The starting design was an 88-residue minibinder that laid its first helix across a bacterial GntR family transcriptional regulator. Every structure here was modeled, and each effect on binding comes from computation, not experiment.

Target: MMQFADQRSIYLQIADHICDTILAGELSNGERIASVREMAAQIEVNPNTVQRSYSFLQEKGILDNKRGIGYFIADDAYQQVKSIKREQFIQEDVQSLFKNMELLGIEFSDLQSIYQRHQQQI

Starting binder: NKKKLKEELKQLKAKQKSSFHIAKFVFSFKIQIYKNKLKQVPPNSPEAKAIKAKIKYLEKAKKETLKKTKEKNKKEVKEMEKKVKEAQ

The two are predicted to dock like this:
Amino acid sequence: MMQFADQRSIYLQIADHICDTILAGELSNGERIASVREMAAQIEVNPNTVQRSYSFLQEKGILDNKRGIGYFIADDAYQQVKSIKREQFIQEDVQSLFKNMELLGIEFSDLQSIYQRHQQQI
Amino acid sequence: NKKKLKEELKQLKAKQKSSFHIAKFVFSFKIQIYKNKLKQVPPNSPEAKAIKAKIKYLEKAKKETLKKTKEKNKKEVKEMEKKVKEAQ
Repeated sequence: MMQFADQRSIYLQIADHICDTILAGELSNGERIASVREMAAQIEVNPNTVQRSYSFLQEKGILDNKRGIGYFIADDAYQQVKSIKREQFIQEDVQSLFKNMELLGIEFSDLQSIYQRHQQQI
Repeated sequence: NKKKLKEELKQLKAKQKSSFHIAKFVFSFKIQIYKNKLKQVPPNSPEAKAIKAKIKYLEKAKKETLKKTKEKNKKEVKEMEKKVKEAQ
């Protein structure tokens, strides 16, 4: 299976990883994260790259900048991230799944059986 | 042919650089999370000791992963450079 290489700019990849960390429960709403300068120094990238990542997340309601204090995970960040990821999954992965099901002759009943087996393994 | 291979080499180096910075970010971000958690627990507590051990593990894993990635990237570039040199 050919895997799509992540072709997004580095600032979007940084933003996506922060979102994944929030979804995984490793960062909670209200927690402080490293400053733009501290993070840029640690990963040896232009601070503008980290700034773009943080600004992108701030526009999405995932980060808050508390002037003079720093950047924090927003109060409703978990729900915002979950909503964004859910919409992306439905619009992209589910559509790709339907296209492949048509090409491979997989019926909805086949998918239902597979899902039931997966639920039994949890 | 040689011009195409030079462009592919340029793209390989750009992809390697981006991947390397992302790997640094992933480790550094996780280490920073644990450093912040360390500040929130009593010094010398069992919790503080566990967090310090996790940070130490992650710092070692970061160093080893980046070293291996750097070695792999260098080999890939050398192989592509050889192809460029041998092309018409």

At the center, the binder's F25 sat among the target's I14, H17, I18, M39 and I43, while its F29 covered the adjoining I18, T21, L27 and I33. Around them, the binder's H21 and N36 hydrogen-bonded to the target backbone, and its K24 and K30 formed salt bridges. This design was the first reference, the best so far, against which a step was judged. All mutations were in the binder.

The first step was S18G, at a serine that only grazed the target's I10 and Q13. When it was modeled, the complex was about as stable as before. Glycine kept a faint contact with I10, suggesting that the serine side chain had contributed little. The reference was unchanged.

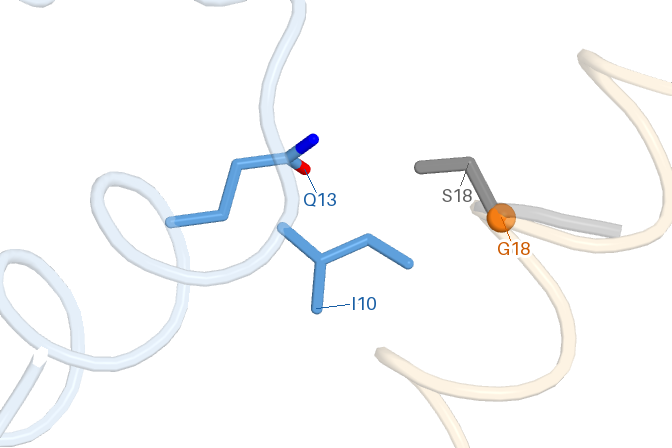
S18G beside the target's I10 and Q13, with the old side chain gray, the new one orange and target residues blue, as in all close-ups. Only one of the repeated predictions is pictured each time, with dashes for its possible hydrogen bonds; only those that persist from model to model count as bonds in the text.

Next came K24F+K30N+I33Y+N36E. The lysines had paired with the target's E44 and E26, the binder's I33 had rested on L27, and N36 had bonded to the backbone of R32. The variant's predicted affinity fell sharply, and it was set aside. No reliable pose emerged. Removing both salt bridges was a plausible cost, though no single mutation could be blamed.

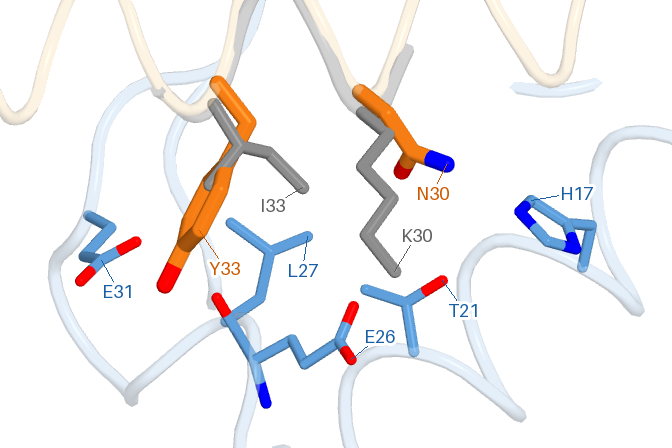
I33Y and K30N, laid onto the reference pose, near the target's E26, L27 and E31.

K15P+K30E+Q32E+N36L replaced a light touch on the target's A5, the salt bridge to E26, a contact with A34 and the bond to R32. For predicted binding, the set was very harmful, and the model could not place it with confidence. Proline tends to break helices, and a glutamate at 30 would have faced the like-charged E26. Either could have mattered.

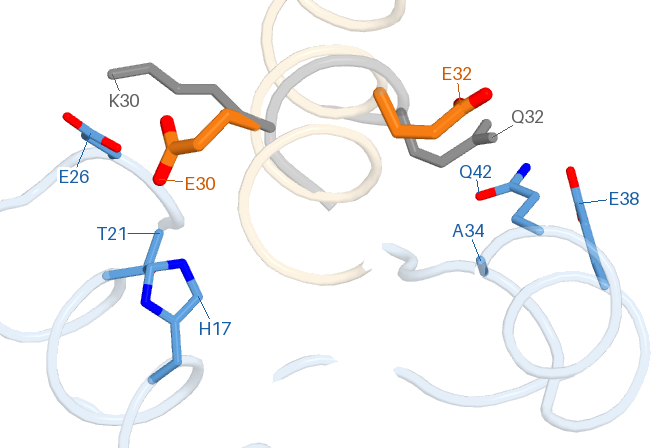
Q32E and K30E with the target's E26, A34, E38 and Q42.

I22R+V26M+F29L altered the binder's contacts with the target's I10 and Q13, with H17, and with the patch around I18, respectively. In the model, this was a strongly affinity-reducing change. The binder's R22 only brushed F4 and A5, M26 stayed on H17, and L29 met H17 and M39 instead of the former patch. H21 also lost its backbone bond. A long, charged residue may have suited the site by I10 poorly, but the mutations were not separated.

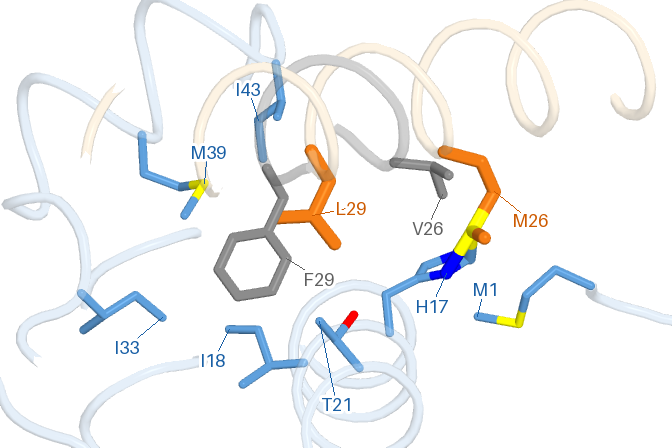
F29L and V26M among the target's H17, I18, T21, I33 and M39.

F25Y added a hydroxyl to the ring that sat among the target's I14, H17, I18, M39 and I43. On the prediction, I'd call it a loser by a wide margin. Of those partners, tyrosine kept only I43, and the pose shifted. The binder gained contacts through S28, Q32 and K37, but H21 left I43 and V45, and I22 left I10. The largely nonpolar pocket probably had neither room nor a partner for the hydroxyl.

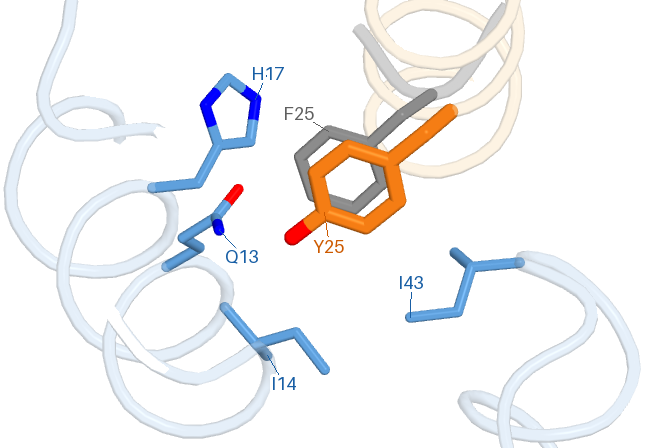
F25Y with the target's Q13, I14, H17 and I43, the old binder laid onto the new pose.

H21V+F25T+F29T+N36D swapped out both central rings, along with the residues bonded to the backbone of the target's I43 and R32. By the model's reckoning, the variant was a far weaker binder than the reference, with no dependable pose. Small, polar threonines probably could not cover the hydrophobic surface, though the other mutations may have added to the loss.

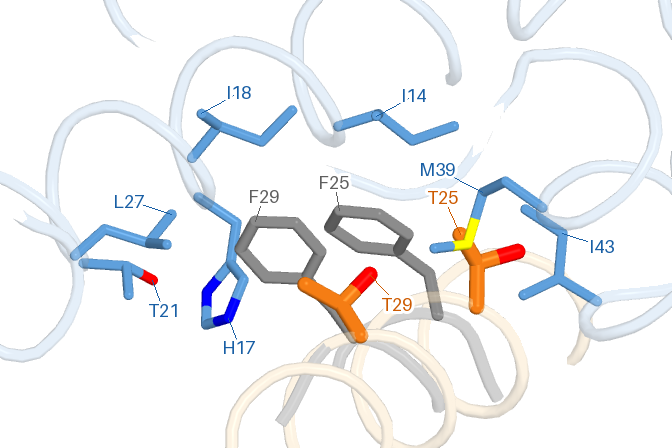
F29T and F25T, laid onto the reference pose, over the target's I14, I18, L27, M39 and I43.

I22V shortened a side chain lying against the target's I10 and Q13. When it was modeled, the complex was essentially unaffected. Valine reached the same partners, so the extra methyl group seemed dispensable. The starting design remained the reference.

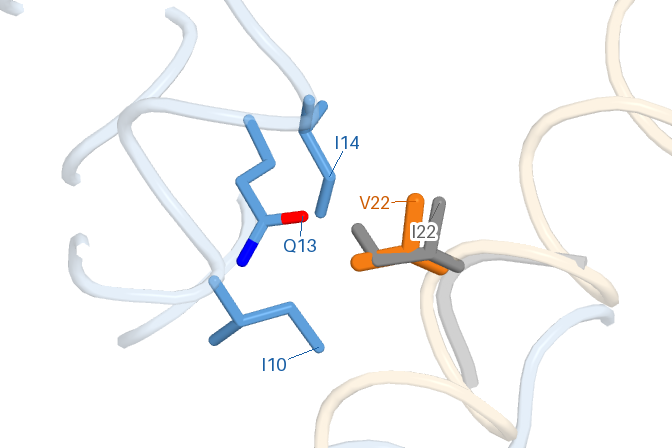
I22V beside the target's I10, Q13 and I14.

S18Q+H21K+F29V changed the serine near the target's I10, the histidine on I43 and V45, and the ring over I18, T21, L27 and I33. Predicted affinity decreased greatly, and no trustworthy complex was found. Lysine would have brought charge to a nonpolar spot, and valine may have been too short to reach the ring's partners.

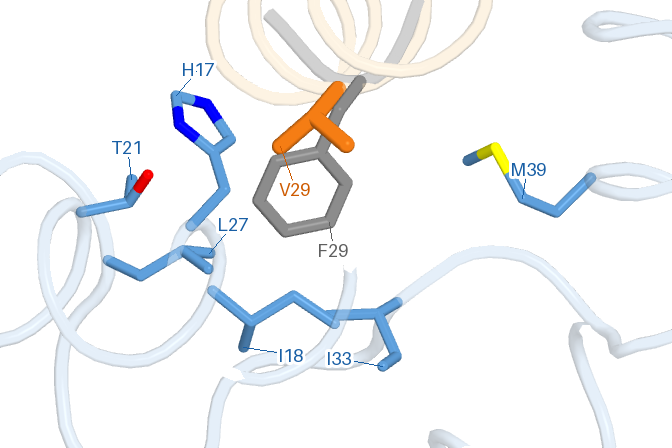
F29V, laid onto the reference pose, with the target's I18, T21, L27 and I33.

K15A+K30R+K62R involved the salt bridge to the target's E26 and two lysines that skimmed A5 and Q42, the latter from the binder's second helix. For computed binding, the combination was harmful, and it was not kept. The binder's R30 preserved the bridge, but A15 and R62 made no lasting contact, and N36 lost its bond to R32. Why that distant bond went was unclear.

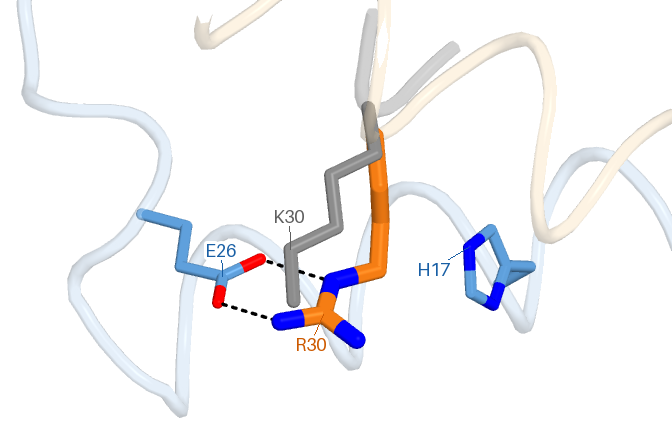
K30R with the target's H17 and E26.

H21L replaced the histidine that bonded to the backbone of the target's I43 and leaned on V45. This was a predicted affinity-enhancing change, and it became the reference. Leucine nestled against I10, I43 and V45, while the binder's K24 took over hydrogen bonding to the I43 backbone. An aliphatic side chain likely suited this nonpolar cluster, especially with a neighbor supplying the bond.

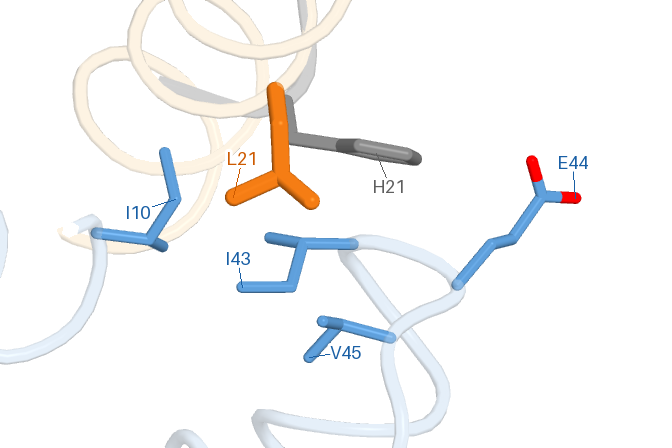
H21L among the target's I10, I43, E44 and V45.

K15W+I22N+K24H changed the residues on the target's A5, on I10 and Q13, and on I43 and E44. I'd call it a heavy loser for predicted binding. The binder's W15 found no steady partner, N22 and H24 made only glancing contacts, and the pose moved. Although S28 and F29 gained contacts, L21 left V45 and F25 left I18 and M39. Losing both the nonpolar residue at 22 and the lysine's polar links may have unseated the center.

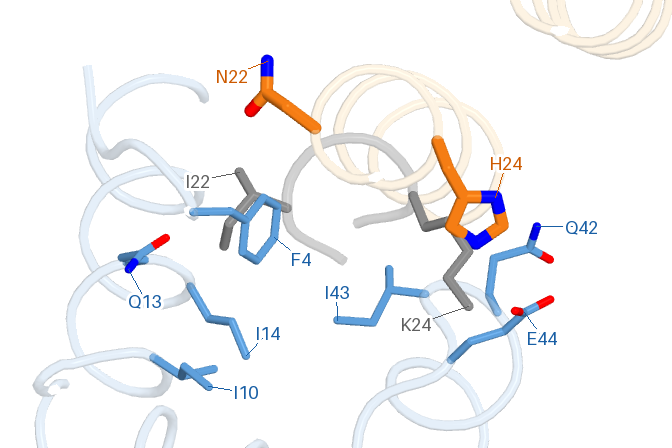
K24H and I22N with the target's F4, I10, Q13, I43 and E44.

Q11E+L21H+Q32N altered a glutamine with no regular partner, the leucine on the target's I10, I43 and V45, and a glutamine that now touched A34 and bonded to Q42. By the model's reckoning, it bound about as well as the reference, which stayed in place. The binder's E11 remained unengaged, N32 kept the Q42 bond, and H21 reclaimed the I43 backbone from K24 while touching I10 and V45. Leucine's advantage therefore seemed to depend on context, or was offset by the other mutations.

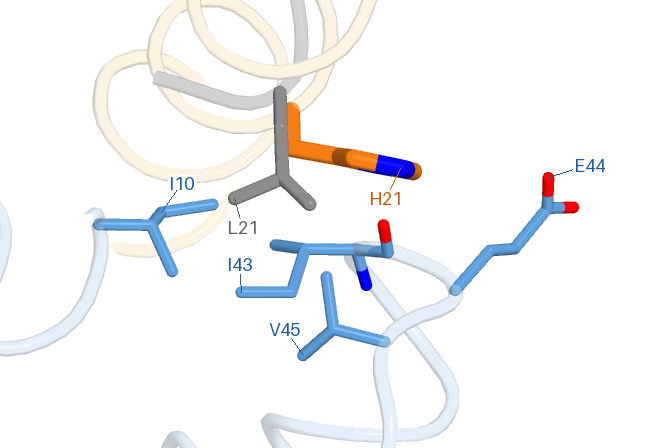
L21H with the target's I10, I43, E44 and V45.

I22Y+F25L+I33V+N36L reworked the contacts with the target's I10 and Q13, the central pocket, L27 and the R32 backbone. When it was modeled, the complex was severely destabilized and its pose uncertain. Leucine may have underfilled the pocket, but a bulkier residue at 22 and the missing amide at 36 were also candidates.

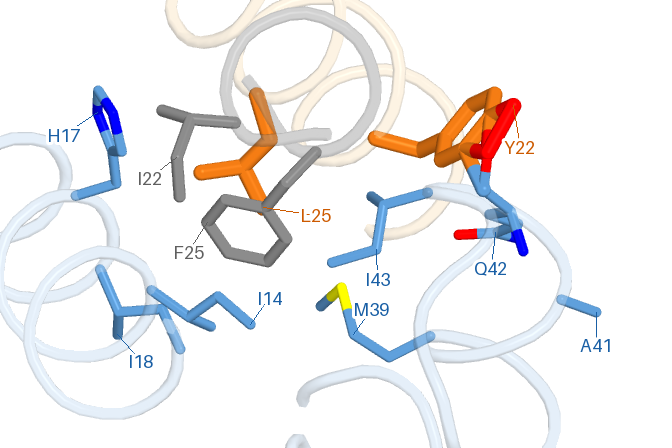
F25L and I22Y near the target's I14, H17, I18, M39 and I43.

V26A+S28E+N36E replaced the valine on the target's H17, a serine just reaching Q42 and I43, and the asparagine bonded to R32. The variant's computed affinity decreased, and it was dropped. It adopted a different pose, with the binder's A26 on Q42 and I43, its E36 unengaged, and its E28 near the target's E26. Added negative charge probably sat badly on a face already rimmed with glutamates.

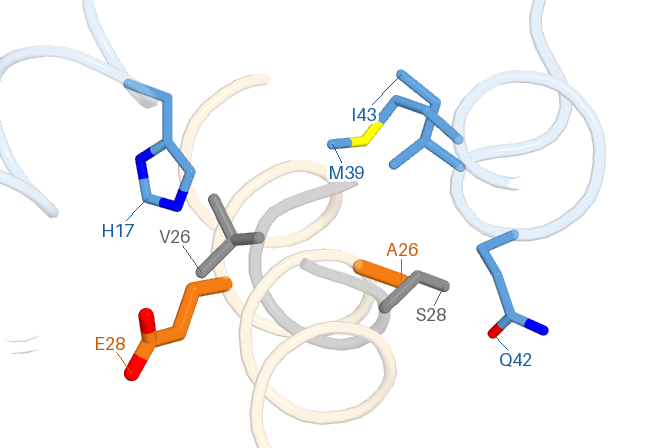
V26A and S28E with the target's H17, M39, Q42 and I43.

In K15Y+S18N+I22L+K37R, the old residues had respectively touched the target's A5, grazed I10, lain against I10 and Q13, and paired with E31. For predicted binding, the set was beneficial, and it was carried forward as the reference. The binder's Y15 brushed D6, N18 settled against I10, and L22 met Q13 and I14. R37 kept the E31 bridge and added a bond to the backbone of E26. Closer packing and arginine's extra hydrogen-bond donors could each have helped.

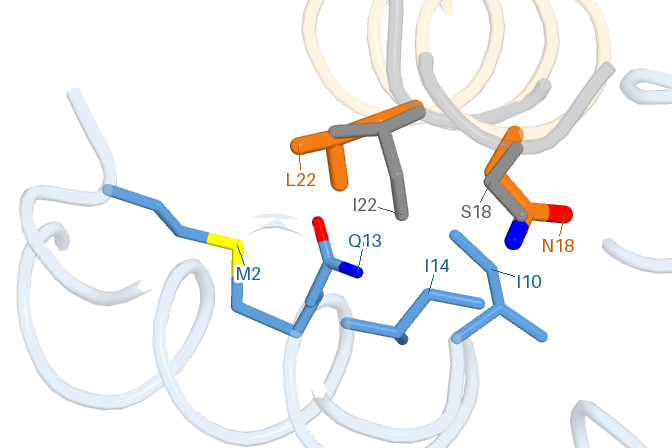
I22L and S18N beside the target's I10, Q13 and I14.

V26K+F29L+Q32N changed the valine on the target's H17, the ring spanning I18, T21, L27, I33 and M39, and a glutamine then touching A34 and bonding to E38. The model rated this an affinity-enhancing change, making it the new reference. The binder's K26 stayed on H17, L29 covered just T21 and L27, and N32 bonded to Q42. S28 gained M39, while R37 lost its E31 bridge. The contacts did not clearly explain the gain. F29L had also appeared in a much poorer variant, so its effect probably depended on its companions.

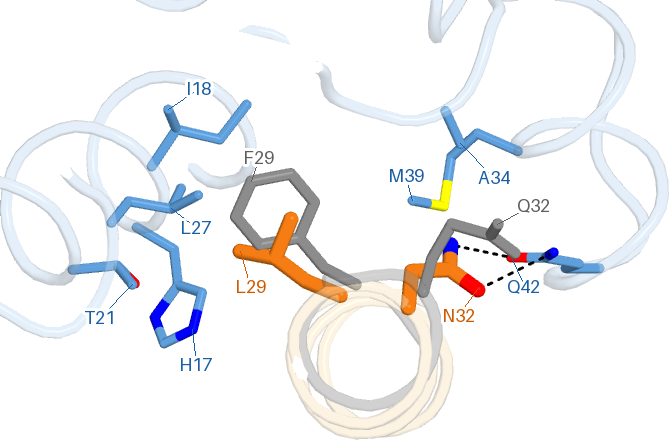
F29L and Q32N with the target's T21, L27, A34, M39 and Q42.

L29Y put a ring back where leucine rested on the target's T21 and L27. I'd call it a big loser for modeled binding, and it was not kept. Tyrosine reached I18 and M39 as well, but the binder's N18 came off I10, L22 off I14, and S28 off M39. Since phenylalanine had been accommodated earlier, the hydroxyl, or the ring's fit among changed neighbors, may have disturbed the seating of the helix.

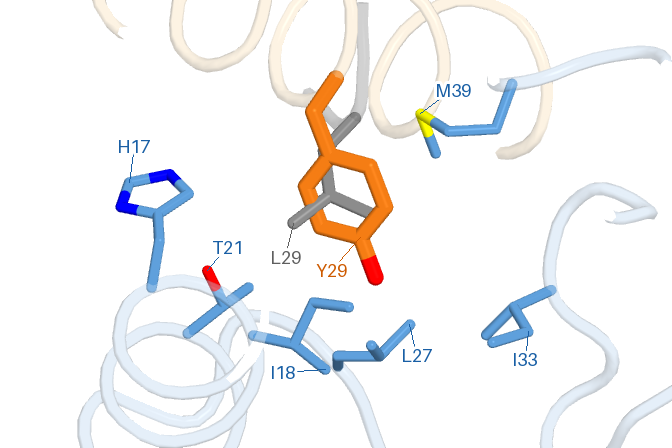
L29Y among the target's I18, T21, L27, I33 and M39.

The best design overall was thus the start plus K15Y+S18N+H21L+I22L+V26K+F29L+Q32N+K37R. It was predicted to bind far better than the start, with a confidently modeled interface in which the binder's L12 and Y15 also lay against the target's F4.

Final binder: NKKKLKEELKQLKAYQKNSFLLAKFKFSLKINIYKNRLKQVPPNSPEAKAIKAKIKYLEKAKKETLKKTKEKNKKEVKEMEKKVKEAQ

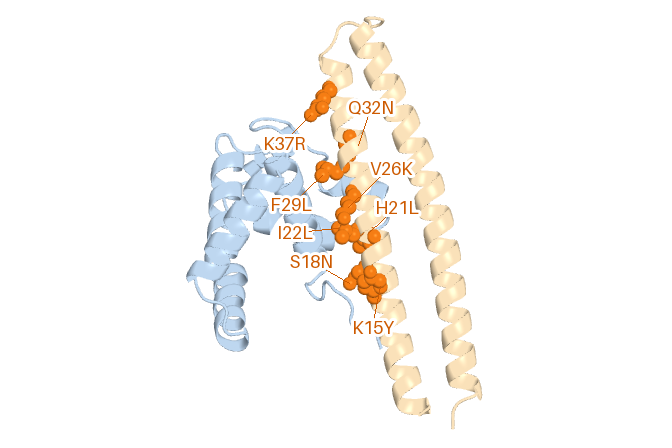
The final complex, with the target pale blue, the binder pale orange and the side chains that differed from the start as orange spheres.

For this target, the predictions favored a helix with a hydrophobic stripe centered on phenylalanine at binder position 25, in the pocket of the target's I14, H17, I18, M39 and I43. Position 21 favored leucine against I10, I43 and V45, with histidine workable. Position 22 accepted isoleucine, valine or leucine beside Q13, and position 29 took leucine or phenylalanine over T21 and L27, with the binder's I33 extending that cover.

At the rim, the favored design had K24 for the target's E44 and I43 backbone, N32 for Q42, N36 for the R32 backbone and R37 for the E26 backbone. It also placed N18 on I10 and K26 on H17. Support for these came only from combined mutations, although every variant that replaced the binder's K24, K30 or N36 fared worse.

The predictions argued most directly against tyrosine at 25 or 29, each very costly alone. Less certainly, they disfavored shrinking 25, valine or threonine at 29, polar or bulky residues at 22, proline within the helix, and acidic residues at 28, 30 or 36. Extra contacts at one position were of little use when the rest of the helix lost its hold.